Target, the cyclin-dependent kinases regulatory subunit from Sauria: MAHKQIYYSDKYDDEEFEYRHVMLPKDIAKLVPKTHLMSESEWRNLGVQQSQGWVHYMIHEPEPHILLFRRPLPKKPEK

Starting antibody Fv, with heavy (HC) and light (LC) chains each numbered sequentially: VH: QVQLVQSGAEVKKPGASVKVSCKAFGYTSSIYFIHWVRQAPGQGLEWVGWILFLTGVKNYAQKFQGRVTMTRDTSISTAYMELSRLRSDDTAVYYCARNGETDTPLYIWGQGTMVTVSS VL: DIQMTQSPSSVSASVGDRVTIACRASESVGNFLNWYQQRPGKAPQLLIYAASTLQSGVPSRFSGSGSGTDFTLTINSLQPEDFATYYCQQDLGMKGTFGGGTKLEIK

Predicted starting complex, target first:
């Protein structure tokens, strides 16, 4: 497809989670399931490349090209 | 085209609360952060926090933790900042501002809302 | 927390002068450094982001430089509309810390 690349936001956090959103090109966005939150293998198959631990946690139906990810914040070091 | 319009000036007594609104116009996407920044008379800019408009995820400056609440109403494209237990040093102009969809600079600013706290 | 120190706090200059404003972060912020201009009674406006990139519509007499902890805003050949207050801001991690501001006054 002659579409733009996948765009990755900077990370942001609240007190519990680290977050990121990913913006898909229109042709890839058509492939996003509407019936469930994607597993890691599913969003990797769409071409999303990011470290382990990210969870697709919310669907925003009017804008399906926006993928919403979070993962738990690391615990403070005990060493 | 793209703009943020804030509610009007407020005068409050110490101990009260104030809720400032920030309505977005001209946007086609819900994926943006609304930052709140205040400026006391004759003073510099002070970051209060942000809310991600789409999800409601928020982050407050530690100084305001426990006194500030940021919310939004997606149906009317409006963000809110409520500051409680007001004191005289909360007198300031309160701005809302937003970044782009994928970056961090504050491109668009509201006109500001003067909040005066006096007995 | 990252502290942002701006200097000078004020400067008097004439139209046509070259002015330099410094901003220093207590820890490295990479290039996550923005500059804003605020005219009296107005909201701030973005001038420069990512340390050195001019925002669309900003005159070329404005320039930014630096990385890590030390940053500079330079205004070449001051114009009457440049008399305002200037703020640096680090935005590493979205937490938005501002410097104390530099008021640029007409001499």

All structures, and all verdicts on whether binding rose, fell or held, were computed rather than measured.

## Step 1: HC S30Y and F33D

HC Ser30 hydrogen-bonded to target Glu63, and HC Phe33 packed against target Tyr12. With S30Y and F33D, the modelled interaction became much weaker. No reliable pose emerged, but losing either the serine's small hydroxyl side chain or the aromatic contact could have been costly.

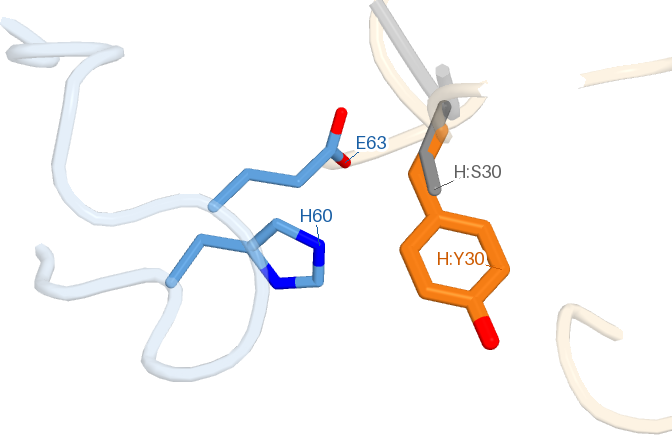
HC S30Y overlaid on the incumbent's pose near target His60 and Glu63, with the old side chain gray, the new one orange and target residues blue. In every panel, a dashed line is a polar contact in that particular model; the text follows the consensus of the predictions, so the two can differ.

## Step 2: HC I31H and L54Q

I31H replaced an HC isoleucine lying against target His21 and Ile66, and L54Q an HC leucine against target His60 and Leu68. The modelled interaction weakened sharply, and the binder's placement was uncertain. Polar side chains probably suited these partly hydrophobic surfaces poorly.

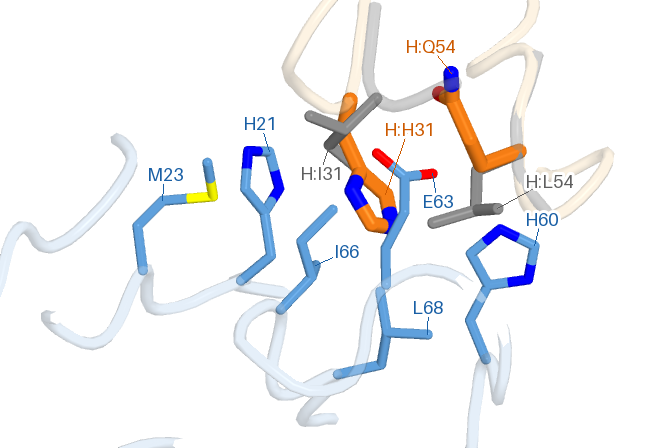
HC I31H and L54Q on the incumbent's pose, with target His21, Met23, His60, Glu63, Ile66 and Leu68.

## Step 3: HC S29A and T55S

HC Ser29 hydrogen-bonded to target Glu63, while HC Thr55 rested on target Met58 and Leu68. S29A and T55S together gave a weaker modelled interaction, without a dependable pose. Only a hydroxyl and a methyl group had been removed, suggesting that at least one contributed.

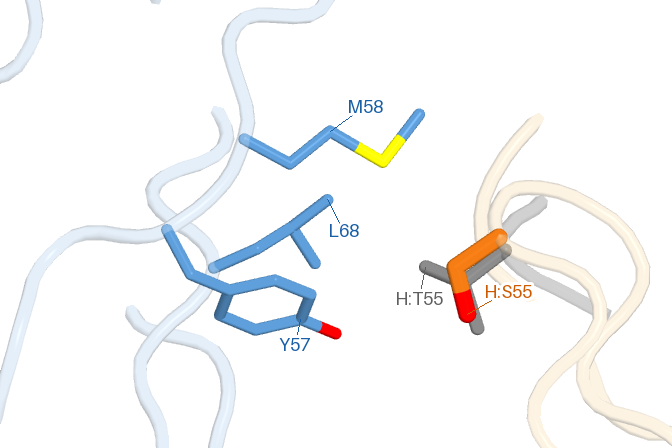
HC T55S beside target Tyr57, Met58 and Leu68.

## Step 4: HC S29H and I31G

S29H changed the HC serine bonded to target Glu63, and I31G the HC isoleucine on target His21 and Ile66. The modelled interaction was far weaker. The geometry remained unsettled, though glycine offers no side chain for packing and may also have loosened the loop.

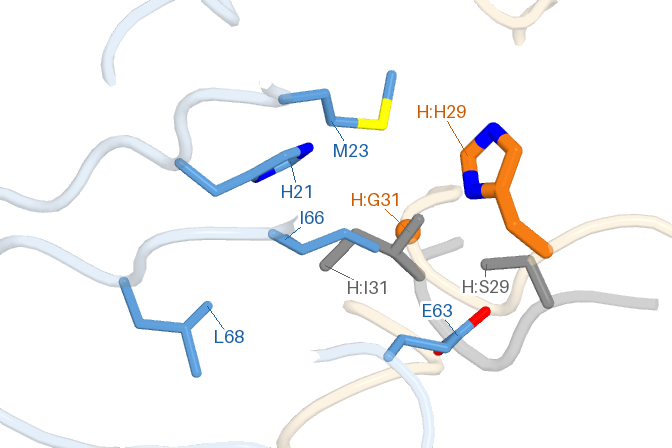
HC I31G and S29H with target His21, Met23, Glu63, Ile66 and Leu68.

## Step 5: HC F33H and K58N

HC Phe33 sat against target Tyr12, whereas HC Lys58 only grazed target Asp13 and Asp14. F33H with K58N greatly weakened the modelled interaction and left no trustworthy pose. Histidine may have been too polar a replacement, and losing a positive charge near two aspartates could also have mattered.

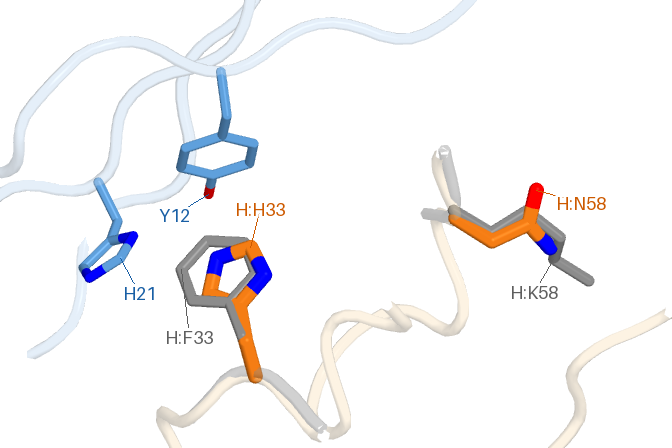
HC F33H and K58N on the incumbent's pose, with target Tyr12 and His21.

## Step 6: HC L52W and E101L

HC Leu52 packed against target Tyr12, and HC Glu101 brushed target His21. After L52W and E101L, the modelled interaction was much weaker. New contacts could not be assigned, but tryptophan plausibly crowded the space around target Tyr12.

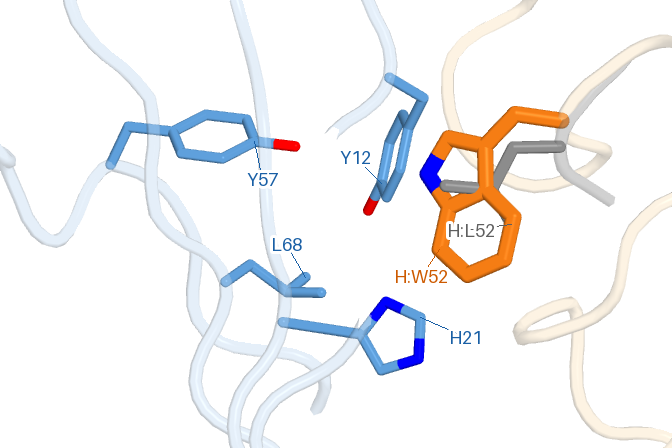
HC L52W among target Tyr12, His21, Tyr57 and Leu68.

## Step 7: HC F33Y and N59E

F33Y added a hydroxyl to the HC ring on target Tyr12, and N59E replaced an HC asparagine hydrogen-bonded to the backbone of target Asp13. A far weaker modelled interaction followed, with no clear binding mode. The hydroxyl may have lacked room, or the target's acidic loop may have repelled the glutamate.

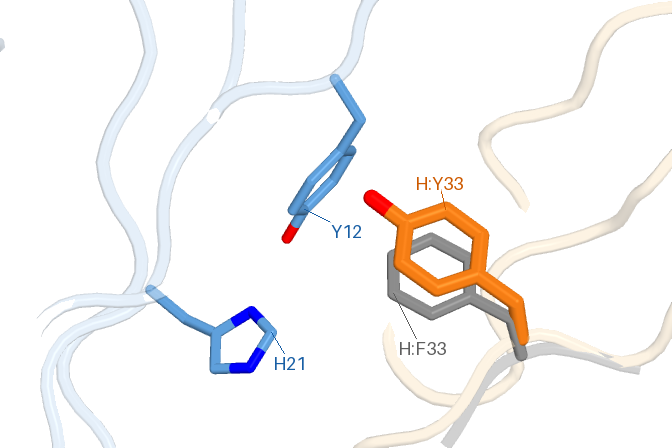
HC F33Y on the incumbent's pose, with target Tyr12 and His21.

## Step 8: HC K58T and LC M94L

HC Lys58 had only marginal contact with target Asp13 and Asp14, as did LC Met94 with target Tyr12. K58T and M94L made the modelled interaction much weaker and the pose unreliable. Such light contacts did not explain so large a loss.

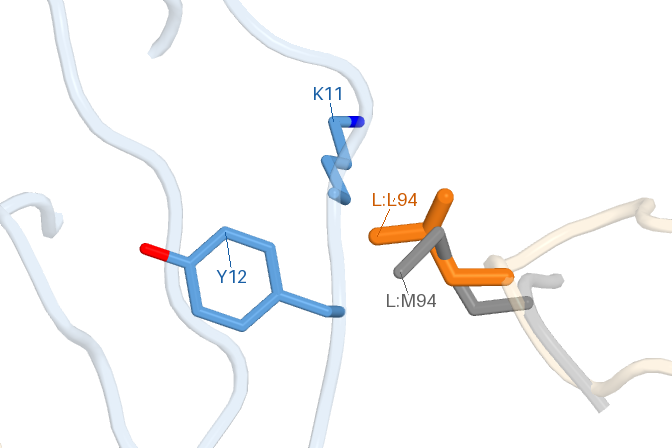
LC M94L beside target Lys11 and Tyr12.

## Step 9: HC F33S and V57Y

HC Phe33 and Val57 lay against target Tyr12 and Tyr19, respectively. The modelled interaction weakened greatly with F33S and V57Y. Although no pose could be trusted, serine presumably gave up the ring's packing, and the tyrosine's added bulk may have fitted poorly.

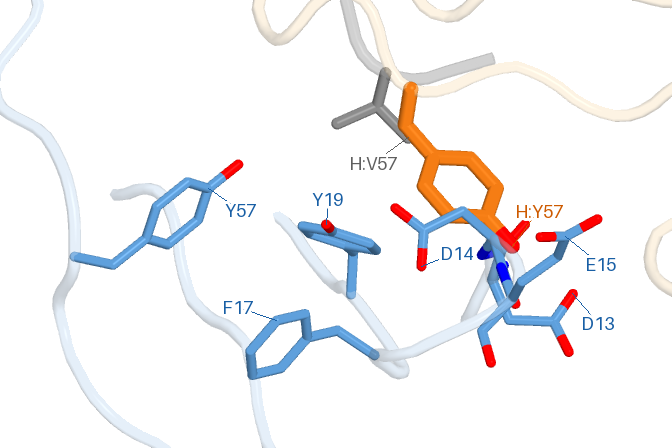
HC V57Y on the incumbent's pose, with target Asp13, Asp14, Glu15, Phe17, Tyr19 and Tyr57.

## Step 10: HC I31Q and L52F

HC Ile31 contacted target His21 and Ile66, and HC Leu52 contacted target Tyr12. I31Q and L52F left the modelled interaction far weaker, so the starting design remained the incumbent. Placement was again uncertain, with polarity at HC 31 and bulk at HC 52 both plausible causes.

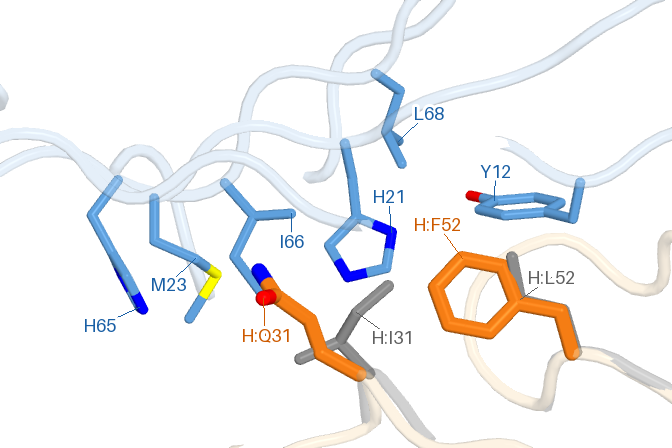
HC I31Q and L52F on the incumbent's pose, with target Tyr12, His21, Met23, His65, Ile66 and Leu68.

## Step 11: HC W50Y and T102F

HC Trp50 packed against target Tyr12, while HC Thr102 lay on target Tyr7 and made a backbone hydrogen bond to it. With W50Y and T102F, the modelled interaction grew stronger, and both were carried forward.

HC Tyr50 only skimmed target Tyr12 and Asp13. HC Phe102 packed against target Tyr7 without the backbone bond, and HC Asn59 gained a hydrogen bond to target Asp13. Aromatic packing at HC 102 may have helped, as may the room freed at HC 50.

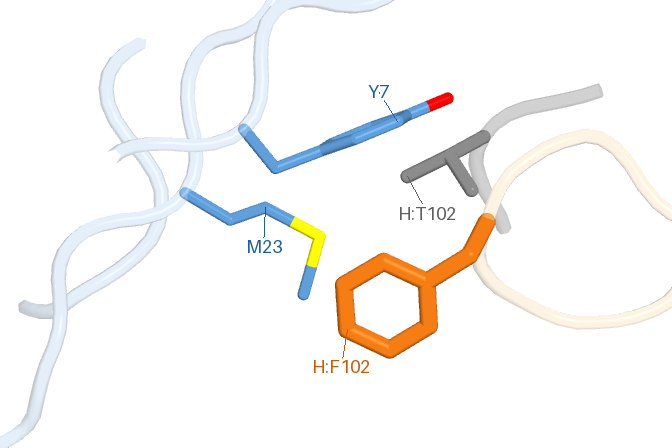
HC T102F beside target Tyr7 and Met23.

## Step 12: HC V57F and LC M94Q

In the new incumbent, HC Val57 rested on target Tyr19 and LC Met94 on target Tyr12. V57F and M94Q produced a much weaker modelled interaction.

HC Phe57 reached target Tyr12, Asp14 and Tyr19, but LC Gln94 scarcely met target Asp10 and Tyr12, and HC Asn59 lost its new bond. The ring's wider contact apparently did not offset those losses, and may have reflected crowding.

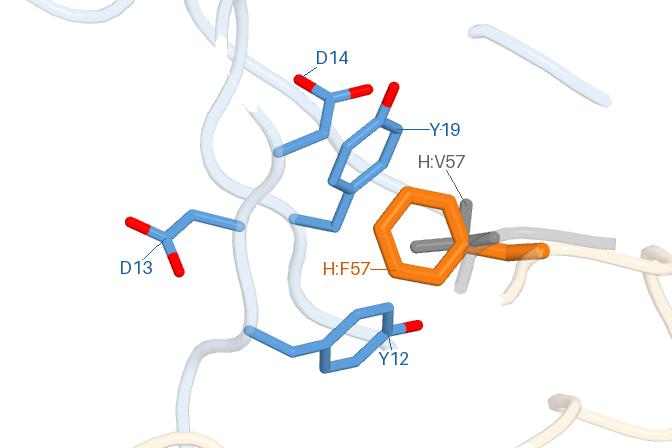
HC V57F with target Tyr12, Asp13, Asp14 and Tyr19.

## Step 13: HC Y50E and F102E

Y50E replaced the HC tyrosine skimming target Tyr12 and Asp13, and F102E the HC phenylalanine on target Tyr7. The modelled interaction became far weaker, with no credible pose. Trading rings for carboxylates likely cost packing and added repulsion near the target's aspartates.

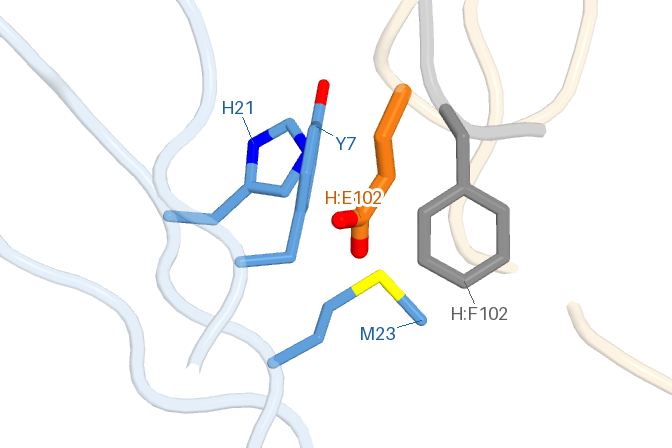
HC F102E on the incumbent's pose, with target Tyr7, His21 and Met23.

## Step 14: HC F33I and D103Y

HC Phe33 packed against target Tyr12, while HC Asp103 hydrogen-bonded to target Tyr7 and sat near the like-charged target Asp10. F33I and D103Y sharply weakened the modelled interaction, leaving the pose in doubt. Any relief of repulsion was probably outweighed by losing the phenyl ring, the hydrogen bond or both.

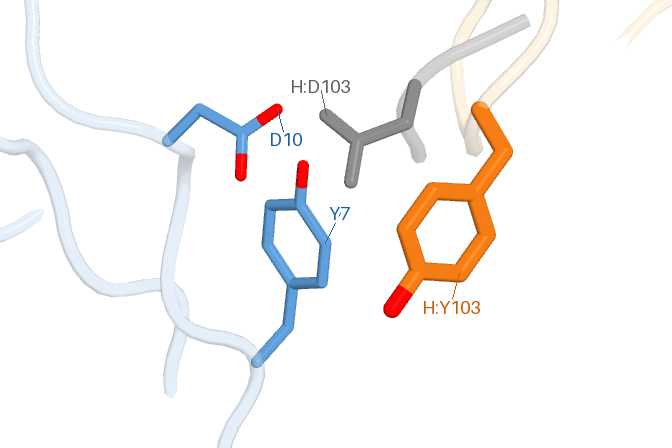
HC D103Y on the incumbent's pose, with target Tyr7 and Asp10.

## Step 15: HC I31R and F102L

HC Ile31 nestled against target His21, Met23 and Ile66, and HC Phe102 against target Tyr7. Under I31R and F102L, the modelled interaction was much weaker. No firm pose resulted, but arginine seemed ill suited to a largely hydrophobic patch, and leucine may have covered target Tyr7 less well.

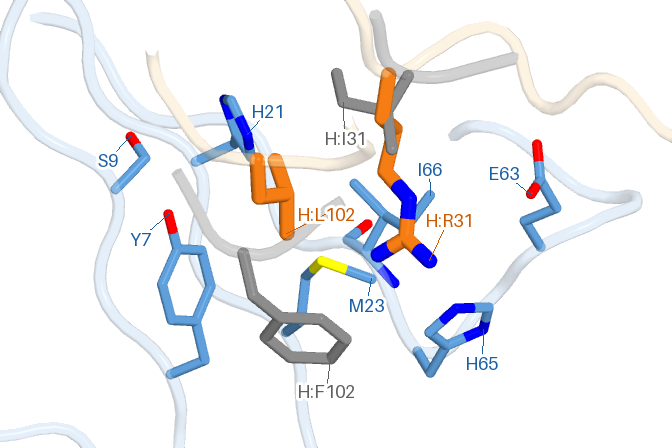
HC I31R and F102L on the incumbent's pose, with target residues including Tyr7, His21, Met23 and Ile66.

## Step 16: HC F102Y and LC M94F

HC Phe102 lay on target Tyr7, and LC Met94 on target Tyr12. F102Y and M94F strengthened the modelled interaction, and this variant became the incumbent.

HC Tyr102 packed against target Tyr7 and Met23, and LC Phe94 against target Asp10 and Tyr12. HC Phe33 also gained contact with target His21, and HC Val57 with target Tyr12. The pair probably seated the interface more snugly, though their contributions could not be separated.

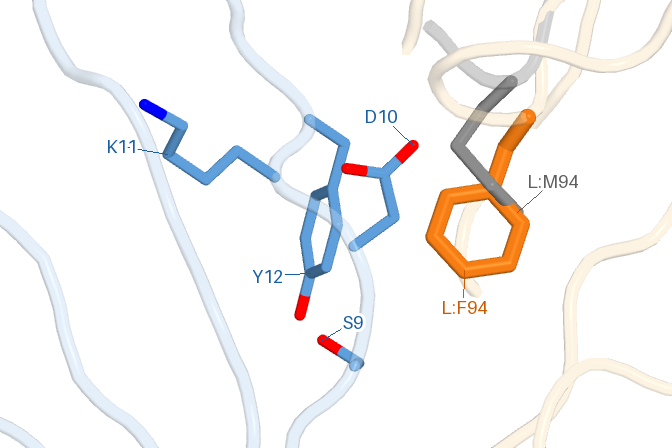
LC M94F beside target Ser9, Asp10, Lys11 and Tyr12.

## Step 17: LC F32K and G93K

LC Phe32 grazed target Asp10, and LC Gly93 lightly touched target Asp10, Lys11 and Tyr12. The modelled interaction got stronger with F32K and G93K, and both were kept.

LC Lys93 formed a salt bridge with target Asp13 and a backbone hydrogen bond to target Asp10, while LC Lys32 still only grazed that residue. HC Asn59 lost the bond gained in step 11. Positive charge facing the acidic loop was the likely benefit.

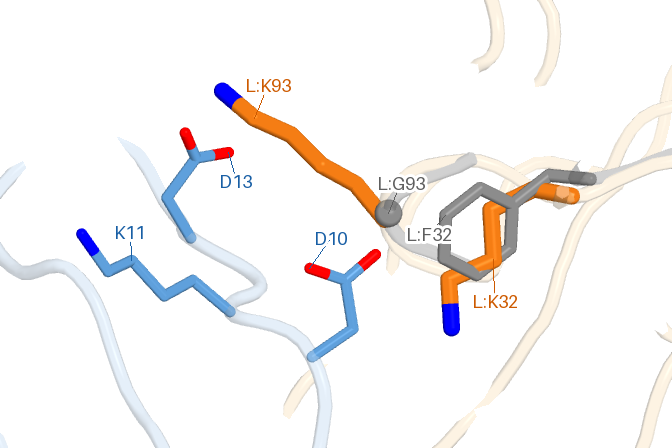
LC G93K and F32K with target Asp10, Lys11 and Asp13.

## Step 18: HC L52E and D103M

HC Leu52 rested on target Tyr12, while HC Asp103 hydrogen-bonded to target Tyr7 and His21 and packed against the former. L52E and D103M weakened the modelled interaction, so the incumbent stood.

HC Glu52 hardly reached target Tyr12, and HC Met103 lay against target Tyr7 and His21 without hydrogen bonds. LC Lys32 gained a salt bridge with target Asp10, but LC Lys93 lost its backbone bond there. HC Ile31 and Phe33 also lost their packing against target Met23 and His21, respectively. These scattered losses apparently outweighed the new charge pair.

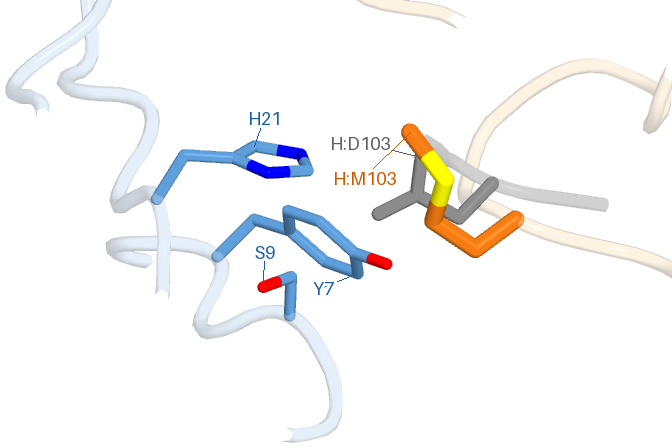
HC D103M beside target Tyr7, Ser9 and His21.

## The final design and what the predictions favored

The step 17 design was the best overall, with a far stronger modelled interaction than the start and a confidently predicted interface. It carried HC W50Y and T102Y with LC F32K, G93K and M94F.

Final sequence: VH: QVQLVQSGAEVKKPGASVKVSCKAFGYTSSIYFIHWVRQAPGQGLEWVGYILFLTGVKNYAQKFQGRVTMTRDTSISTAYMELSRLRSDDTAVYYCARNGEYDTPLYIWGQGTMVTVSS VL: DIQMTQSPSSVSASVGDRVTIACRASESVGNKLNWYQQRPGKAPQLLIYAASTLQSGVPSRFSGSGSGTDFTLTINSLQPEDFATYYCQQDLKFKGTFGGGTKLEIK

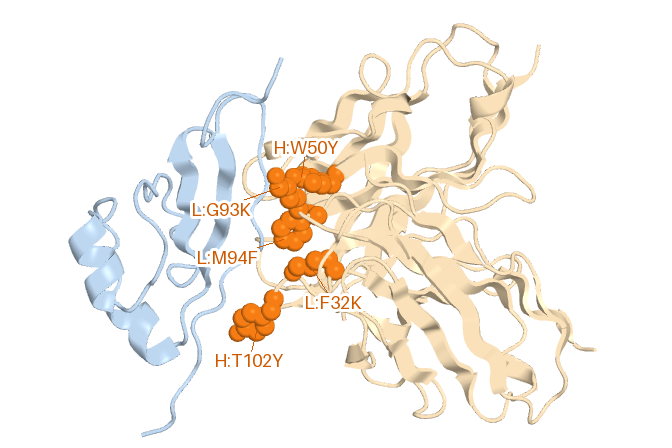
The final complex, with the target pale blue, the binder pale orange and side chains differing from the start as orange spheres.

The predictions favored aromatic and aliphatic packing around the target's tyrosines. HC Phe33, Leu52 and Val57 joined LC Phe94 around target Tyr12. HC Tyr102 covered target Tyr7 and Met23, while HC Asp103 hydrogen-bonded to target Tyr7 and His21. Moderately sized side chains, HC Ile31, Leu54 and Thr55, suited the surface around target Met58, Ile66 and Leu68.

At the polar sites, the favored design kept small hydroxyl residues at HC 29 and 30 for target Glu63, and HC Asn59 for the backbone of target Asp13. It also placed positive charge toward target Asp10 and Asp13, most directly through LC Lys93.

The predictions disfavored variants that replaced HC Phe33, put glycine or polar residues at HC 31, put large rings at HC 52 or 57, removed HC Asp103, or added carboxylates near the acidic loop. Because every substitution came with a partner, these were patterns to avoid rather than isolated effects.